Biochemist: The target is a DUF6894 family protein from Sphingomonadales: MPRYFFHLYDDIVLHDEEGIELPDIAAARDEAVRAAREMACQEVQNGKLSLHHRIEVEDEQNRPVLTLPFKAAFAVEDKSAG

The starting minibinder is: MLDRNVELVLARGRELASGRVSAPEFERAVRRHLREARDPDAREAIRNIGSRALEIVEENADNPGSLERKFQLFLHLQRAEKRAEEAAAAQ

Structural biologist: All the structures and binding outcomes here are computed predictions, not measurements.

Biochemist: The binder's E68 rests against target L14. After E68->A, does the binder attach better than before?

Structural biologist: No, it is predicted to attach about as before, so the parent sequence stays. Alanine still meets L14, which suggests this contact doesn't need glutamate's charge.

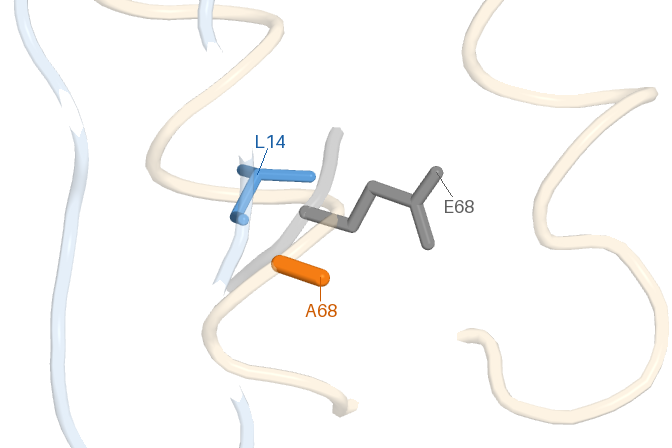
E68->A beside target L14, with the old side chain gray, the new one orange and target residues blue. Only one of the repeated predictions is pictured each time, with dashes for its possible hydrogen bonds; a bond that most other predictions lack is treated as absent in the text.

Biochemist: Binder R79 forms salt bridges with target D16 and E18 and lies against E18, G19 and I20. Which direction does binding move with R79->S?

Structural biologist: Sharply downward in the prediction, so R79 stays. The variant has no reliable pose, but a short, neutral serine presumably cannot replace arginine's pairing with that acidic loop.

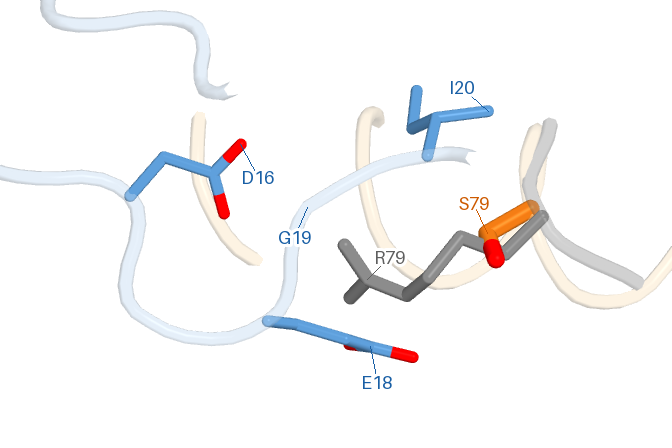
R79->S with target D16, E18, G19 and I20.

Biochemist: E68->M changes the binder residue beside target L14 again. How does this variant bind compared with the parent sequence?

Structural biologist: It is predicted to bind far more weakly and is dropped. No dependable pose emerges to explain why. Since alanine is tolerated, losing the charge is unlikely to be the cause.

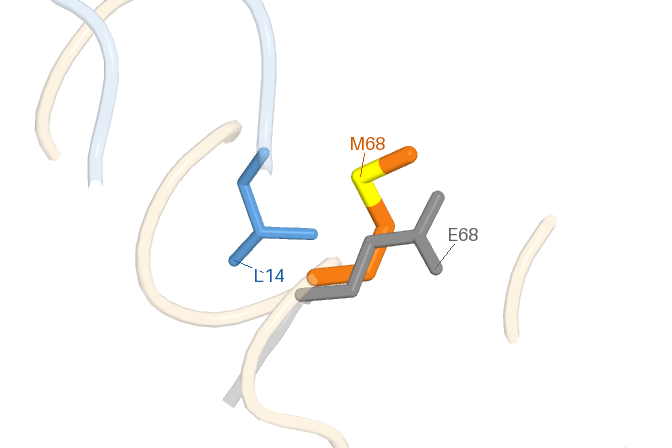
E68->M near target L14, with the variant overlaid on the parent's pose.

Biochemist: Binder F74 lies against target R34, A35 and E38, while binder E86 sits near the like charge of target E21. Up, down or flat after F74->K with E86->A?

Structural biologist: Predicted binding is down, and neither mutation is kept. The pose is uncertain. Losing the aromatic ring against the target helix may be costly, but the two effects can't be separated.

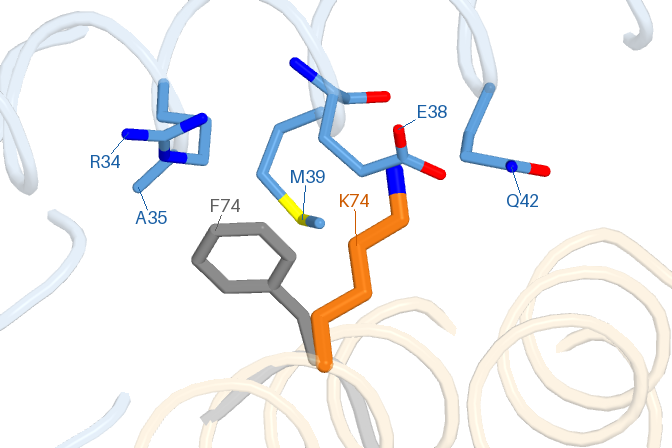
F74->K overlaid on the parent's pose, with target R34, A35, E38, M39 and Q42.

Biochemist: Binder L67 touches target L8, L14 and M39. With L67->H, would the complex be more or less stable?

Structural biologist: About equally stable, as modelled, so the parent sequence stands. Histidine hydrogen-bonds to target D10 and contacts M39, Q42 and E43. These new interactions may offset the lost hydrophobic packing.

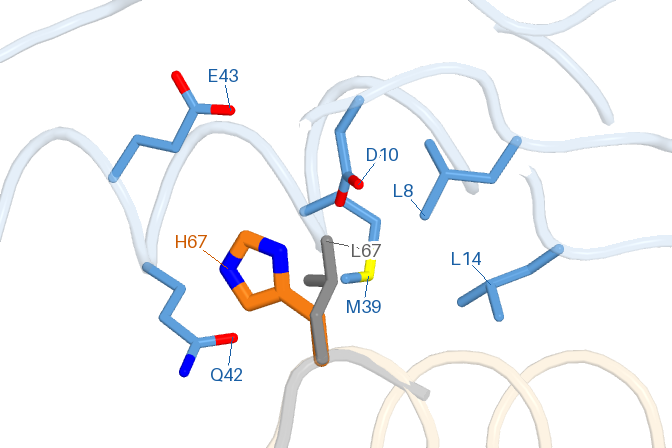
L67->H among target L8, D10, L14, M39, Q42 and E43.

Biochemist: Binder S18 grazes target Q42, and binder Q78 hydrogen-bonds to target E31. True or false: S18->Q with Q78->H makes a weaker binder.

Structural biologist: True, it is predicted to weaken, and both are set aside. Histidine may be a poorer partner for E31, but there is no trustworthy pose, and either mutation could be responsible.

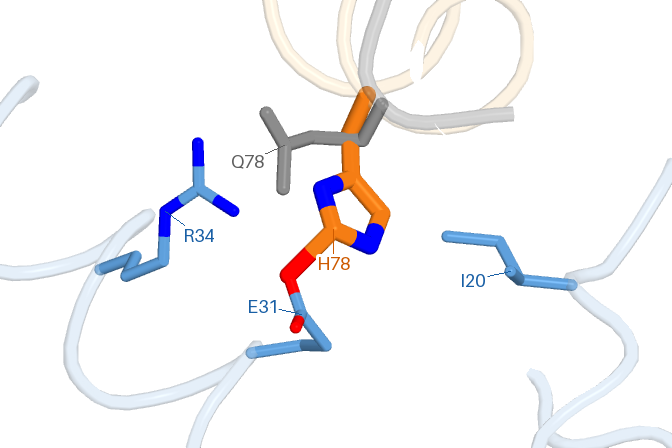
Q78->H with target I20, E31 and R34.

Biochemist: Binder A17 has no consistent contact with the target. Does A17->T make the binder attach better?

Structural biologist: No, predicted attachment is about the same, and A17 stays. Threonine just brushes target E38 and Q42, probably too lightly to matter. Elsewhere, binder Q78 and K82 gain packing against target I20, while K82 loses its salt bridge to target E31.

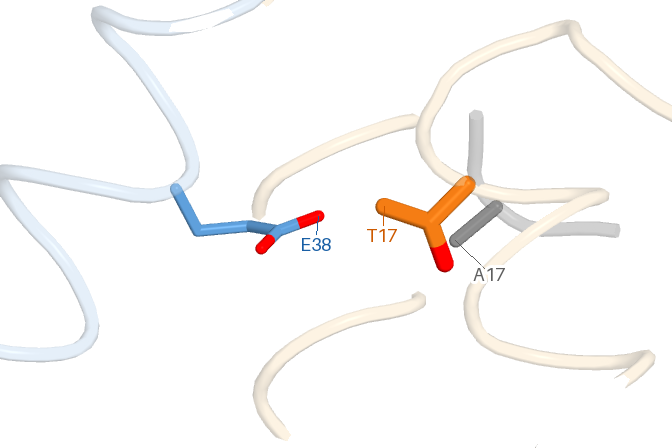
A17->T near target E38.

Biochemist: Binder L75 leans on target D16. Which way does binding move with L75->Q?

Structural biologist: Downward, by the prediction, so leucine remains. The variant can't be placed with confidence. My inference is that a polar amide is harder to bury here than leucine, even beside an aspartate.

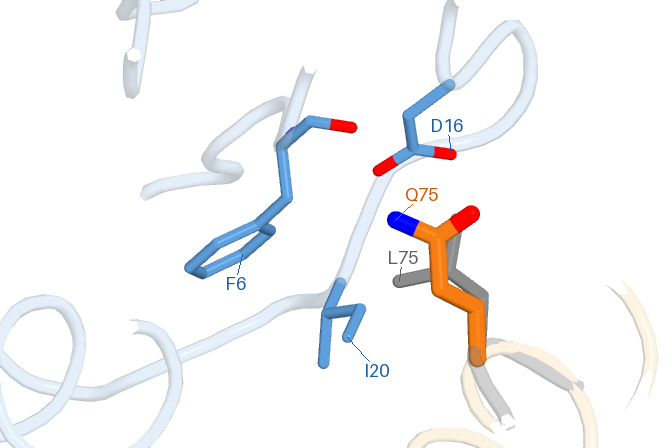
L75->Q overlaid on the parent's pose, with target F6, D16 and I20.

Biochemist: F74->R replaces the binder's ring against target R34, A35 and E38, and Q78->N shortens its hydrogen-bonding partner for target E31. How does this double variant compare with the parent sequence?

Structural biologist: It is expected to bind far more weakly and isn't kept. Its pose is unresolved. Arginine might be repelled by target R34, and asparagine might fall short of E31, but neither effect is isolated.

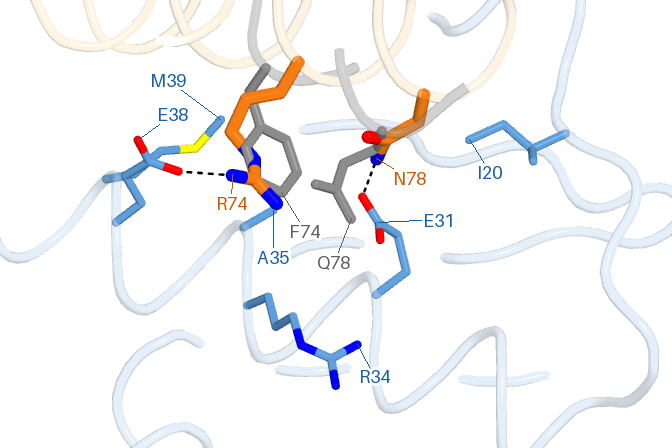
F74->R and Q78->N with target I20, E31, R34, A35, E38 and M39.

Biochemist: Binder F71 sits against target L8, L14 and M39. Is binding up, down or flat after F71->W?

Structural biologist: Up in the prediction, and this becomes the parent sequence. Tryptophan keeps those contacts, reaches target F6, A35 and I55, and hydrogen-bonds to the backbone of L14. Binder Q72 also gains a hydrogen bond to the backbone of target H15. The larger indole probably fills this hydrophobic pocket more completely, and it offers an NH donor that phenylalanine's ring lacks.

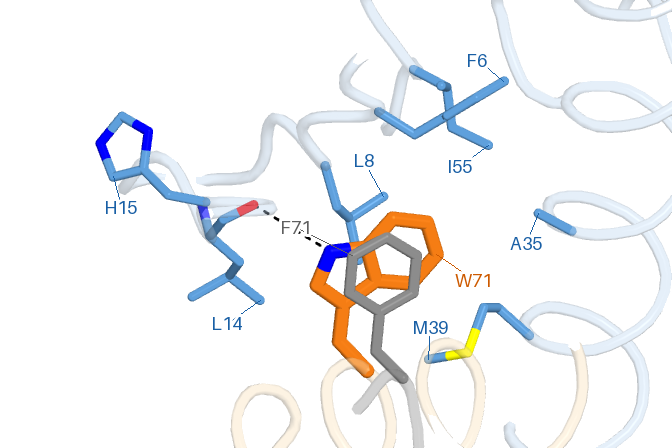
F71->W among target F6, L8, L14, H15, A35, M39 and I55.

Biochemist: Binder Q78 hydrogen-bonds to target E31. If Q78->R goes in, is the complex more or less stable?

Structural biologist: More stable, as computed, so R78 joins W71 in the parent sequence. Arginine forms a salt bridge with E31 and lies against target R34, while binder W71 gains a hydrogen bond to the backbone of target F6. Pairing with the glutamate seems to outweigh the nearby positive charge of R34.

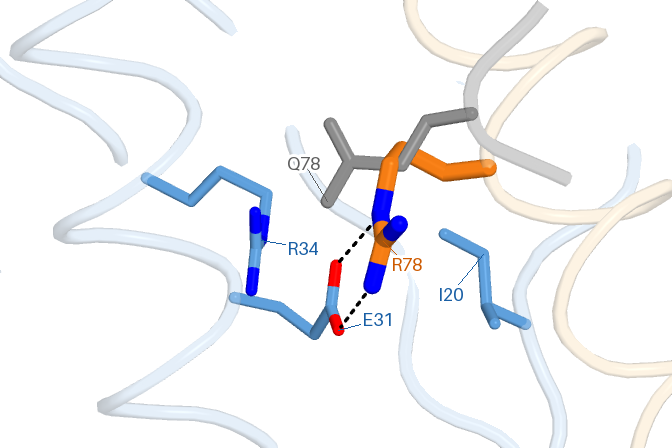
Q78->R with target I20, E31 and R34.

Biochemist: Binder R52 skims target E18, and binder E68 contacts target L14. True or false: R52->D with E68->D weakens binding.

Structural biologist: True, predicted binding weakens, and both are discarded. D68 still meets L14, while D52 has no lasting target contact. Swapping a positive charge for a negative one near the target's acidic loop may hurt, though the shorter residue at 68 could contribute.

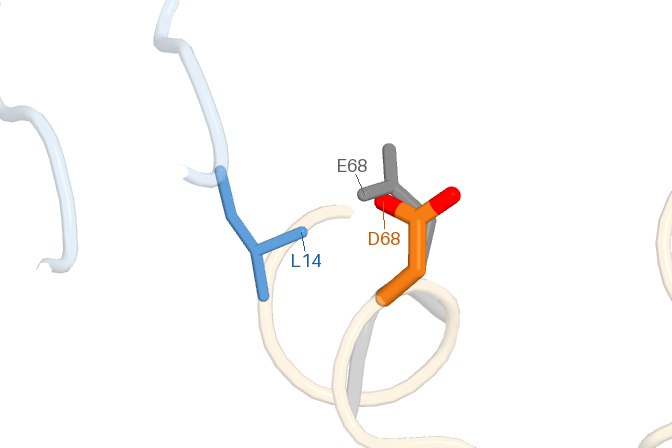
E68->D beside target L14.

Biochemist: Binder L67 now touches target L8, D10 and L14. Does the binder attach better after L67->S?

Structural biologist: No, about as before in the prediction, so the parent sequence is unchanged. Serine makes only glancing contact with D10 and L14. With histidine also tolerated earlier, leucine's packing here appears dispensable.

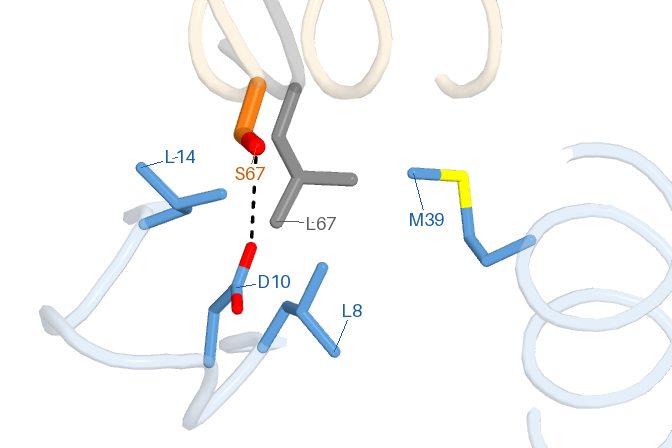
L67->S with target L8, D10, L14 and M39.

Biochemist: Binder W71 fills the pocket and hydrogen-bonds to the backbone of target F6 and L14, while binder F74 covers target R34, A35 and E38. Where does binding go with W71->F plus F74->Y?

Structural biologist: Downward, as modelled, and neither is adopted. F71 loses those hydrogen bonds and the A35 contact, whereas Y74 keeps its neighbours and adds target M39. Given the earlier comparison at 71, I suspect the missing indole; tyrosine's own effect is unknown.

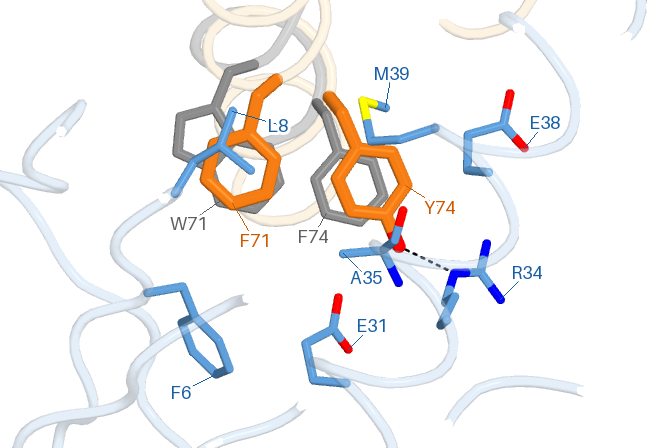
W71->F and F74->Y with target F6, L8, E31, R34, A35, E38 and M39.

Biochemist: Binder K82 touches target L22 and forms a salt bridge with E31. How does a variant combining K82->Q with the pocket mutation W71->F bind, relative to the parent sequence?

Structural biologist: More weakly, the prediction says, so it is left behind. Q82 gives up the salt bridge for packing and a backbone hydrogen bond at target E21. F71 occupies the pocket without tryptophan's hydrogen bonds. Either loss could contribute.

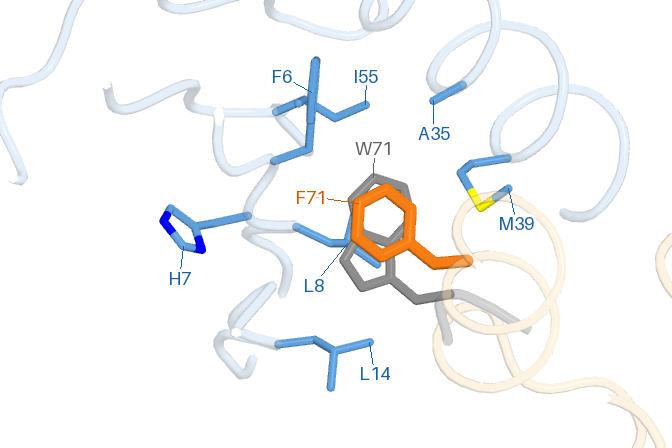
W71->F among target F6, H7, L8, L14, A35, M39 and I55.

Biochemist: Binder L75 meets target D16, and binder R78 pairs with target E31 alongside R34. Up, down or flat after L75->V with R78->Y?

Structural biologist: Far down in predicted binding, so the parent sequence holds. The binder adopts a different pose, where neither new residue keeps a steady hold on the target. Shorter packing and a lost salt bridge are both plausible causes.

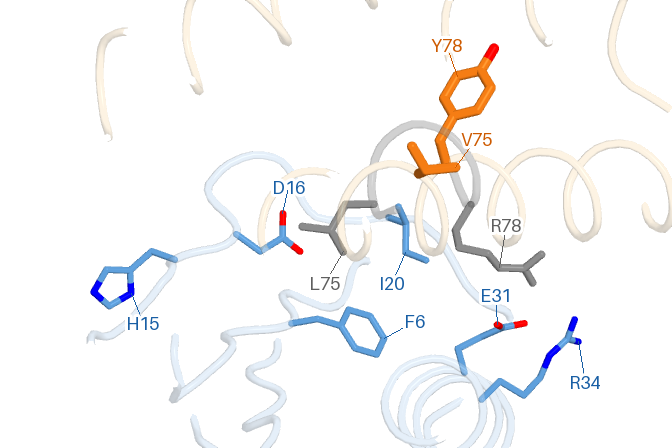
L75->V and R78->Y with target F6, H15, D16, I20, E31 and R34.

Biochemist: Binder L67 contacts target L8, D10 and L14, while binder K70 only brushes target M39 and Q42. Would L67->S with K70->H make the complex more or less stable?

Structural biologist: Far more stable in the prediction, and both enter the parent sequence. H70 hydrogen-bonds to target E38 and nestles against E38, M39 and Q42, while S67 makes only light contact. The backbone of binder S18 also gains a hydrogen bond to target Q42. Because L67->S alone changes little, the histidine's fit against the target helix probably drives the gain, though it might depend on having serine nearby.

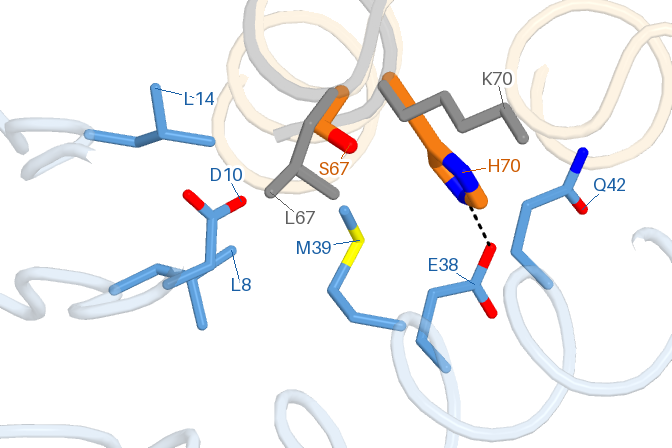
L67->S and K70->H with target L8, D10, L14, E38, M39 and Q42.

Biochemist: Binder R78 has its salt bridge to target E31 and lies against R34. True or false: R78->H makes a weaker binder.

Structural biologist: True, it is predicted to be far weaker, so arginine stays. Histidine hydrogen-bonds to target E31 and R34 and touches I20 and E31. It is shorter and mostly neutral, so those contacts probably can't make up for the salt bridge.

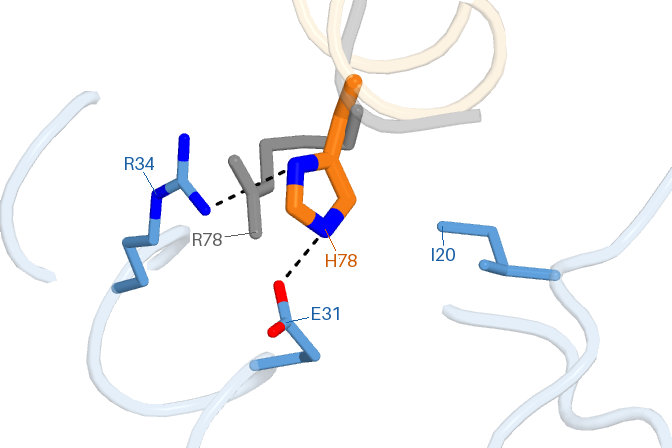
R78->H with target I20, E31 and R34.

Biochemist: Which design comes out best overall?

Structural biologist: The one carrying L67->S, K70->H, F71->W and Q78->R, predicted to bind far better than the start, with a confidently modelled interface: MLDRNVELVLARGRELASGRVSAPEFERAVRRHLREARDPDAREAIRNIGSRALEIVEENADNPGSSERHWQLFLHLRRAEKRAEEAAAAQ

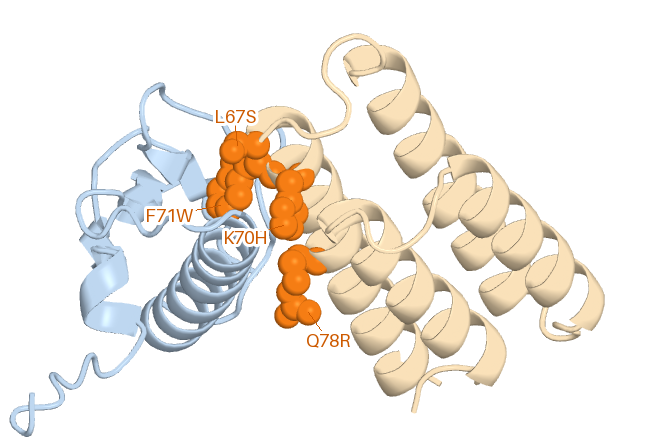
The whole final complex, with the target pale blue, the binder pale orange and side chains that differ from the start as orange spheres.

Biochemist: So what does this target want from a binder?

Structural biologist: The predictions favor an interface carried by the binder's fourth helix, with a hydrophobic anchor and positive charges further along. Tryptophan at 71 supplies the anchor, filling the pocket around target F6, L8, L14, M39 and I55 while hydrogen-bonding to its backbone. Beside it, histidine at 70 fits against target E38, M39 and Q42. Arginine at 78 pairs with target E31, and arginine at 79 with target D16 and E18.

They also favor keeping the binder's nonpolar L75. Its aromatic F74 and positive K82 look worth retaining too, though that evidence comes only from paired mutations. Binder position 67 is permissive, and 68 accepts alanine. The changes to avoid are methionine at 68, a return to phenylalanine at 71, glutamine at 75, probably a positive charge at 74, and especially trading the arginine at 78 or 79 for a neutral residue, even one that can hydrogen-bond.